Biochemist: The target is a TerB family tellurite resistance protein from a Cytophagales bacterium: MFELFESKKTKQIQKHLRNMVILGASDGQLQQTEKEILLKIGTRHGLKKSAIEKIMANPGHKHLPLGKNNEERFQQVYDMVEMTLSDGIAHETELHFCVEMAEKLGFQKSVVGLLIRKISLSIIEGTDKETIKKEVIALLPSFAL

The starting antibody Fv, with heavy (HC) and light (LC) chains each numbered sequentially, is: VH: EVKLEESGGGLVQPGGSMKLSCAASGFPFKKYKMDWVRQSPEKGLEWVAEIHSKAENYAIHYAESVKGRFTVSRDDSKSSVYLQMNSLRAEDTGIYYCSGPLSEYWGQGTLVTVSA VL: QVVLTQSPGIMSASPGEKVTITCSASSSVKLIYWFQQKPGTSPKLWIYSTSLLASGVPARFRGSGSGTSYSLTISRMEAEDAATYYCQQDNYLPPTFGGGTKLEIK

Predicted complex (target, then binder):
């Protein structure tokens, strides 16, 4: 039971990490600084370095489009932030990397910067996901995505 | 609402000791790194020490100017961080702040005056 | 350690003037914070990730730079902007602050 739960959590983390790799490589190759951040995030979640390196070497061919509605867009940004902040580690360079990935996904940089900051601080302050979602989704129309 | 409240400052003679406390509320304190930062007219803002969460094995780092004299500690059950200051010098005079994650959260500061 | 040198140390500006404050690093850094501090208060995060405004910061503020050269710009000075501004890096241990720039209203 406990081991099965960890396996599902590990697969979910691999999925989110793969998505970030696809975004980082969308305009060419991952830069060295991007690889270092992905390694730090992945190892912090318990992934082996070799597994992370395999993902970075062969991320697949999928295009990752911006979500079609505000709920999907919220979920995309929330997943990046939550993975970065997991286990109480909050690094500005890693959150800045989230801003860059969201921009490659299709968000405007200034808009998504504000959203990522709000999500980050809300998670740090212990706000539940549904409240965060409600507040963030309410802001999205104001930014004319 | 996130609150950080420093206490324990006051007047102390050179060579003396003092312990500062910072009580945190409004966030899951035990998950996050905490910092001490001090401010004086002569040096402005100066980072003093950091103490990481359990996830980073409570790693500790000090500014060179305080290494060997100051000890940072935390008590996650009380949501508190402490700064034990020994062998105090006039240069240690200043307002001492505790600071929370992402540089977003600061206490009001507590004044430490080291004077003969 | 990385030394941050702010310039100028003190300056005055009239309402409506453009203000630029610089922060020079002794070696390359990745991201810079800026803090605003008014007398009797704690430092307040103003700009993070070099160029992103903290919550509640007016749009007239702008942060920019890379490598060793960074700046904070106010497009149109207002009386409420009078404060001391500090840059900080925490990319490399020890985290270091600039010496501060005291901005006064004329």
């Amino acid at each position: 039971m406990f081991e099965l739960f960890e396996s599902k959590k590990t697969k979910q983390i691999q999925k989110h990490l793969r998505n970030m790799v696809i975004l980082g490589a969308s305009d060419g190759q991952l830069q060295q600084t991007e690889k270092e951040i992905l390694l730090k995030i992945g190892t912090r979640h318990g992934l082996k370095k070799s597994a992370i390196e395999k993902i970075m070497a062969n991320p697949g061919h999928k295009h990752l489009p911006l979500g079609k509605n505000n709920e999907e867009r919220f979920q995309q940004v929330y997943d990046m932030v939550e993975m970065t902040l997991s286990d109480g580690i909050a690094h500005e360079t890693e959150l800045h990397f989230c801003v860059e990935m969201a921009e490659k996904l299709g968000f405007q940089k200034s808009v998504v910067g504000l959203l990522i900051r709000k999500i980050s601080l809300s998670i740090i302050e212990g706000t539940d996901k549904e409240t965060i979602k409600k507040e963030v989704i309410a802001l999205l129309p104001s930014f004319a995505l | 609402e996130v609150k950080l409240e420093e206490s324990g400052g006051g007047l102390v003679q050179p060579g003396g000791s003092m312990k500062l406390s910072c009580a945190a509320s409004g966030f899951p304190f035990k998950k996050y790194k905490m910092d001490w930062v001090r401010q004086s007219p002569e040096k402005g803002l100066e980072w003093v020490a950091e103490i990481h969460s359990k996830a980073e094995n409570y790693a500790i780092h000090y500014a060179e100017s305080v290494k060997g004299r100051f000890t940072v500690s935390r008590d996650d059950s009380k949501s508190s961080v402490y700064l034990q200051m020994n062998s105090l010098r006039a240069e240690d005079t200043g307002i001492y702040y505790c600071s929370g994650p992402l540089s977003e959260y600061w206490g009001q500061g507590t004044l430490v005056t080291v004077s003969a | 350690q990385v030394v941050l040198t702010q310039s100028p140390g003190i300056m005055s500006a009239s309402p409506g003037e453009k203000v630029t404050i610089t922060c020079s690093a002794s070696s390359s850094v990745k991201l810079i914070y800026w803090f605003q501090q008014k007398p009797g208060t704690s430092p307040k995060l103003w700009i993070y990730s070099t160029s992103l405004l903290a919550s509640g910061v007016p749009a007239r503020f702008r942060g920019s730079g890379s490598g060793t050269s960074y700046s904070l710009t106010i497009s149109r000075m207002e009386a409420e902007d009078a404060a001391t501004y500090y840059c900080q890096q925490d990319n490399y241990l020890p985290p270091t602050f600039g010496g501060g720039t005291k901005l006064e209203i004329k």

Structural biologist: Every structure and binding effect we discuss is computed rather than measured.

Biochemist: What is the binding outcome of LC K30E with LC L31F, both in CDR-L1?

Structural biologist: No meaningful shift is predicted. LC F31 lies against target E92, T93 and H96, just as leucine does. LC K30 has no steady contact, and glutamate only grazes target T33. The starting design remains the running best.

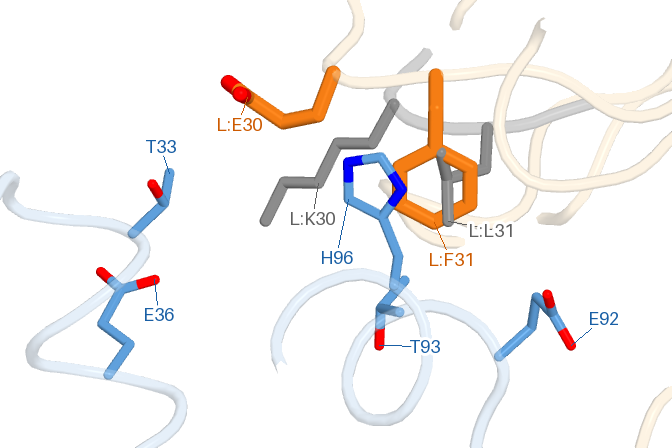
LC K30E and L31F near target E92, T93 and H96, with old side chains gray, new ones orange and target residues blue. In every panel, a dashed line is a polar contact in that particular model; the discussion ignores those that don't recur across predictions.

Biochemist: Is binding preserved, improved or reduced by LC Y48Q in the framework and LC S49L in CDR-L2?

Structural biologist: Greatly reduced, in the prediction. LC Y48 rests against target E92 and R117 and hydrogen-bonds to the G113 backbone, while LC S49 hydrogen-bonds to target E92. The variant cannot be placed reliably, so losing the ring or either bond could be responsible.

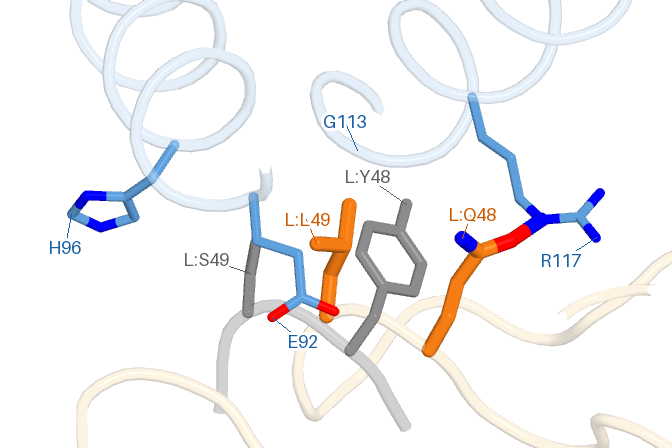
LC Y48Q and S49L with target E92, G113 and R117.

Biochemist: Is LC Y48F with LC L52F, in CDR-L2, predicted to bind more strongly?

Structural biologist: Yes, and it becomes the running best. LC F48 gives up the hydrogen bond and the target E92 contact, but covers target G113, L114 and R117. LC F52 keeps leucine's contact with target G113 and adds V99. Glycine leaves the helix surface exposed, which plausibly suits flat, nonpolar rings, though neither substitution is isolated.

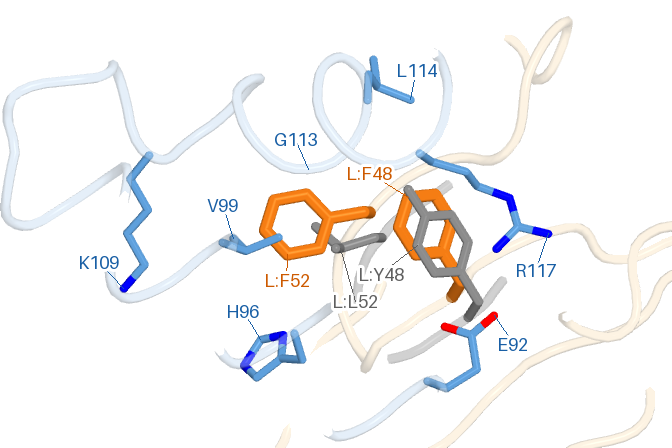
LC Y48F and L52F with target V99, G113, L114 and R117.

Biochemist: Does HC L102A in CDR-H3, together with LC F52L, make the binder stick better?

Structural biologist: No, predicted binding is far worse, with no dependable pose. HC L102 nestles among target A90, L95 and I124, its backbone hydrogen-bonding to R117, and alanine is probably too short to fill that space. LC F52L may cost the target V99 contact too, but the starting design docks with that leucine, so I suspect HC L102A more.

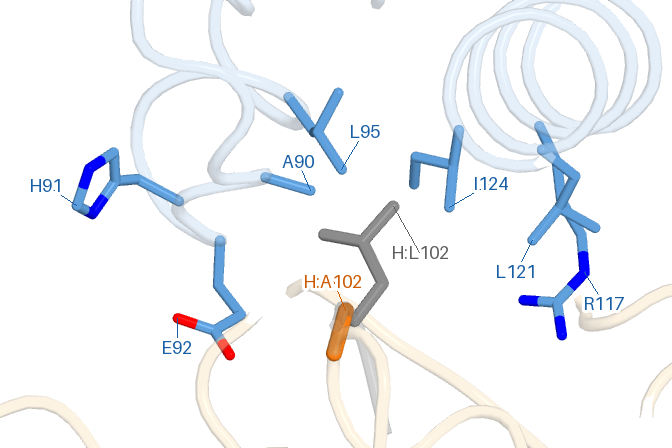
HC L102A among target A90, L95, R117 and I124.

Biochemist: Are LC F48Q and LC F52T worth making?

Structural biologist: Probably not; binding is predicted to fall sharply. Smaller polar side chains replace both rings over target V99, G113, L114 and R117. The placement is too uncertain to show new contacts, but lost nonpolar coverage is a likely cause.

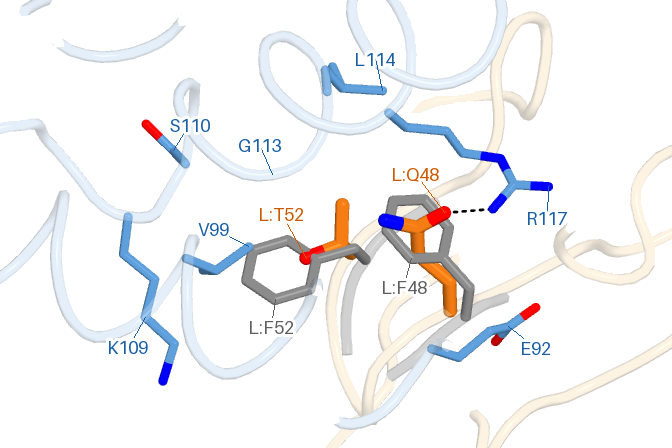
LC F48Q and F52T with target V99, G113, L114 and R117.

Biochemist: What comes of HC G26S in CDR-H1 and LC L53F in CDR-L2?

Structural biologist: Little predicted change, so the running best stands. Before and after, HC position 26 only brushes target E125, and LC position 53 only brushes target L114. Both seem too peripheral for extra bulk to help.

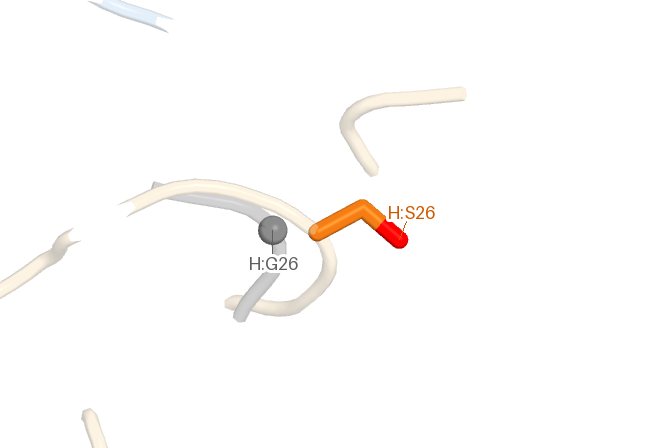
HC G26S, with no target residue near enough to be drawn.

Biochemist: Do HC Y32F, in CDR-H1, and LC F48H preserve, improve or reduce binding?

Structural biologist: They are predicted to reduce it greatly. Without its hydroxyl, HC F32 keeps target A90 and I124 but loses G88. The smaller, more polar LC H48 keeps target R117 but loses G113 and L114. Either loss could matter, but a ring alone may not be enough at LC position 48.

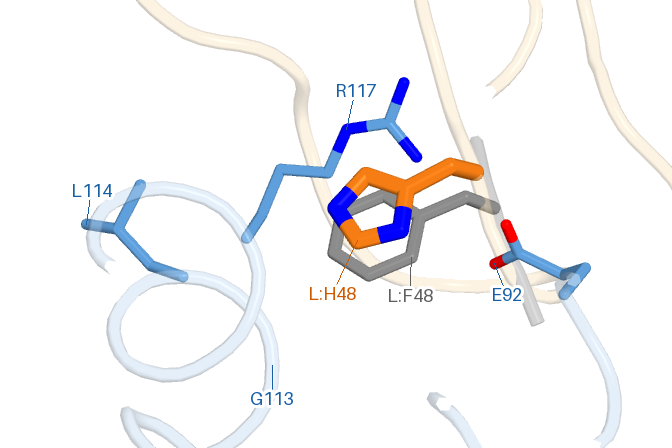
LC F48H with target G113, L114 and R117.

Biochemist: Should LC L31F with LC F48Y bind more strongly?

Structural biologist: No, it is expected to bind more weakly. LC Y48 regains its hydrogen bond to the target G113 backbone and still meets R117, but loses L114. LC F31 touches target E92 and T93 but not H96. Since LC L31F is tolerated in the first variant, I infer that phenylalanine suits position 48 better than tyrosine, even without that bond.

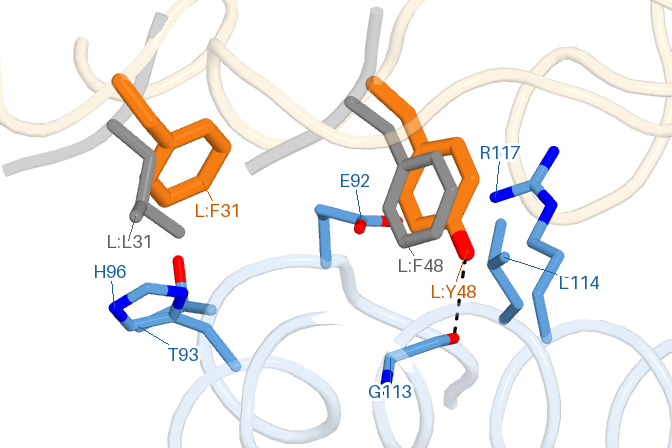
LC L31F and F48Y with target E92, T93, G113 and R117.

Biochemist: Do HC S103K in CDR-H3 and LC A54E in CDR-L2 tighten binding?

Structural biologist: Yes, predicted binding improves, and this is the new running best. Neither original residue has a steady contact. Now HC K103 forms a salt bridge with target E92, and LC E54 forms one with target R117. Longer side chains reaching opposite charges are a plausible explanation, though their shares cannot be separated.

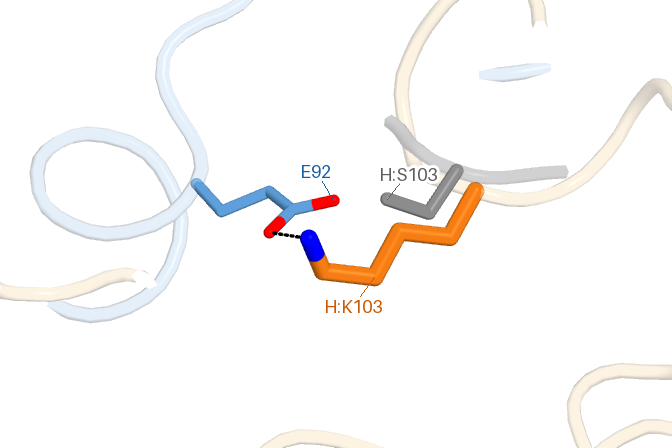
HC S103K beside target E92.

Biochemist: Is it worth adding HC K103R and, in CDR-L2, LC S55W?

Structural biologist: Not for binding; little change is expected, and neither is kept. HC R103 retains the charge but loses the bridge to target E92, and some CDR-H1 contacts slip. LC W55 settles against target L114 and F143, whereas serine hardly reaches L114. Gains and losses may cancel.

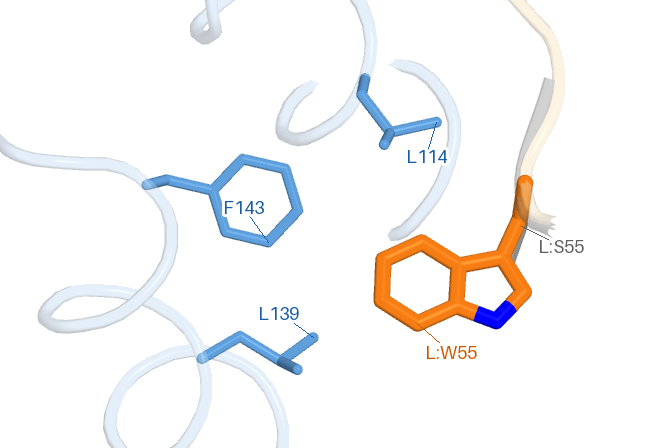
LC S55W with target L114, L139 and F143.

Biochemist: What is the outcome of HC Y32H with HC L102G?

Structural biologist: A large predicted reduction. The pose shifts, and HC H32 hydrogen-bonds to target E125 instead of lying against G88, A90 and I124. HC G102 holds no steady contact, where leucine touches target A90, E92, L95, L121 and I124 and bonds to R117. Together with the alanine variant, this suggests the leucine is an anchor, although both carry a second substitution.

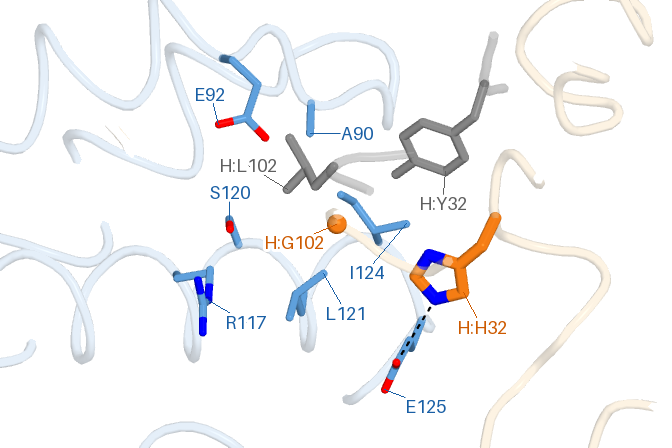
HC Y32H and L102G with target A90, R117, I124 and E125.

Biochemist: Is binding preserved, improved or reduced with HC P28L in CDR-H1 and LC N91D in CDR-L3?

Structural biologist: Improved, by prediction, and both enter the running best. HC P28 only skims target I124, whereas leucine presses against I124 and G126 and makes a backbone-to-backbone hydrogen bond with I124. Proline lacks an amide hydrogen, so replacing it may enable that bond. LC position 91 hardly touches target T93 either way, so the contacts point to HC P28L without proving it responsible.

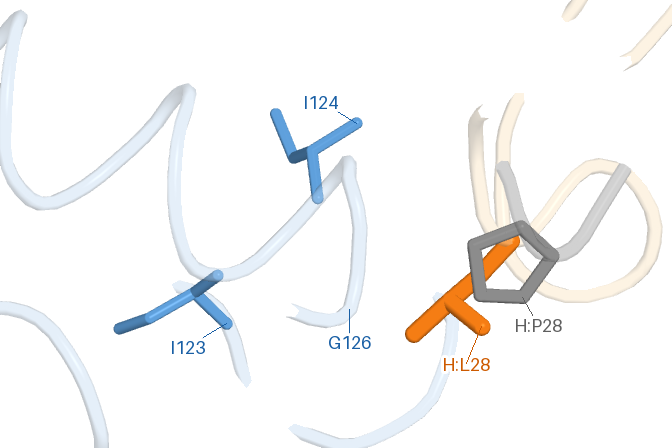
HC P28L with target I123, I124 and G126.

Biochemist: Is HC Y105H, in CDR-H3, with LC S49R predicted to bind more strongly?

Structural biologist: No, more weakly. HC Y105 leans on target L121 and E125 and hydrogen-bonds to E125, which histidine scarcely reaches. LC position 49 goes from grazing target H96 to contacting L95 and H96 and forming a salt bridge with E92. However, HC K103 loses its own bridge to target E92, so arginine may merely replace an existing interaction.

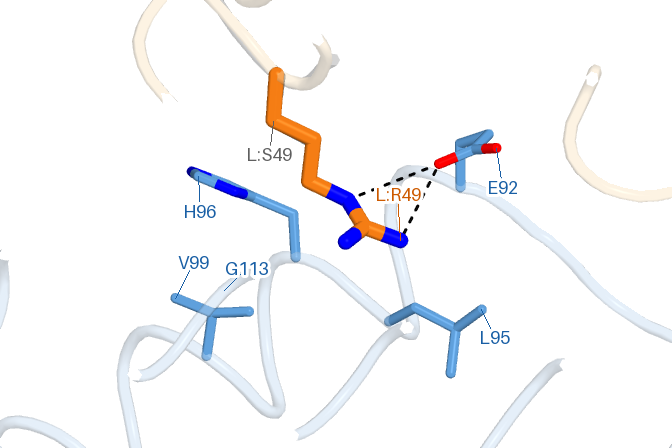
LC S49R with target E92, L95 and H96.

Biochemist: Do LC F48I and LC L53R make it stick better?

Structural biologist: No, computed binding is worse. LC I48 keeps target R117 but loses G113 and L114, while LC R53, like leucine, only skirts target L114. Branched isoleucine probably cannot cover the helix as a flat ring does.

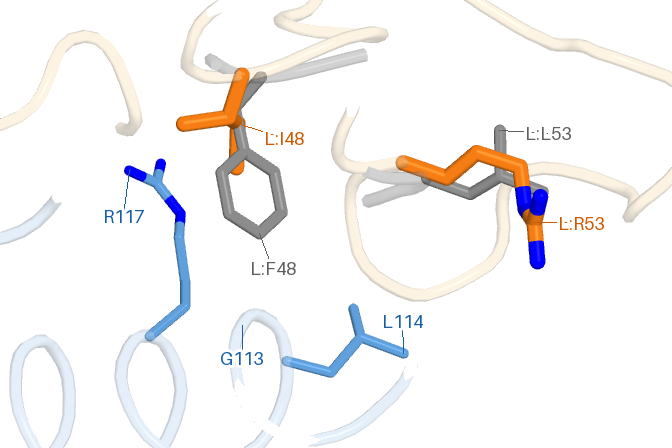
LC F48I and L53R with target G113, L114 and R117.

Biochemist: Which design is best overall?

Structural biologist: The one carrying HC P28L and S103K with LC Y48F, L52F, A54E and N91D. It is predicted to bind far better than the start, with a confidently modelled interface: VH: EVKLEESGGGLVQPGGSMKLSCAASGFLFKKYKMDWVRQSPEKGLEWVAEIHSKAENYAIHYAESVKGRFTVSRDDSKSSVYLQMNSLRAEDTGIYYCSGPLKEYWGQGTLVTVSA VL: QVVLTQSPGIMSASPGEKVTITCSASSSVKLIYWFQQKPGTSPKLWIFSTSFLESGVPARFRGSGSGTSYSLTISRMEAEDAATYYCQQDDYLPPTFGGGTKLEIK

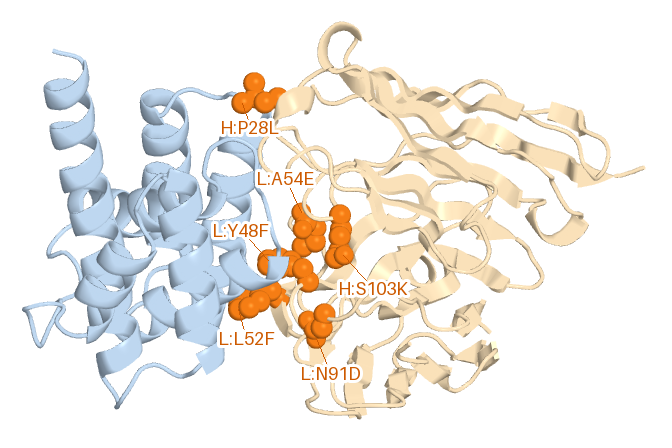
The final complex, with the target pale blue, the binder pale orange and side chains that differ from the start as orange spheres.

Biochemist: What does this target want from a binder?

Structural biologist: The predictions favor nonpolar packing flanked by matched charges, with the caveat that substitutions come in pairs. They favor leucine at HC 102 among target A90, L95, L121 and I124, and phenylalanines at LC 48 and 52 over target V99, G113, L114 and R117. Around target I124 and E125, they favor tyrosines at HC 32 and 105, and leucine with its free backbone amide at HC 28. Target E92 pairs with lysine at HC 103, and target R117 with glutamates at HC 104 and LC 54.

They disfavor shrinking HC 102, putting polar or branched side chains at LC 48, and replacing those tyrosines with histidine. A second positive charge competing for target E92, or extra bulk at the rim, brings no predicted gain in these variants.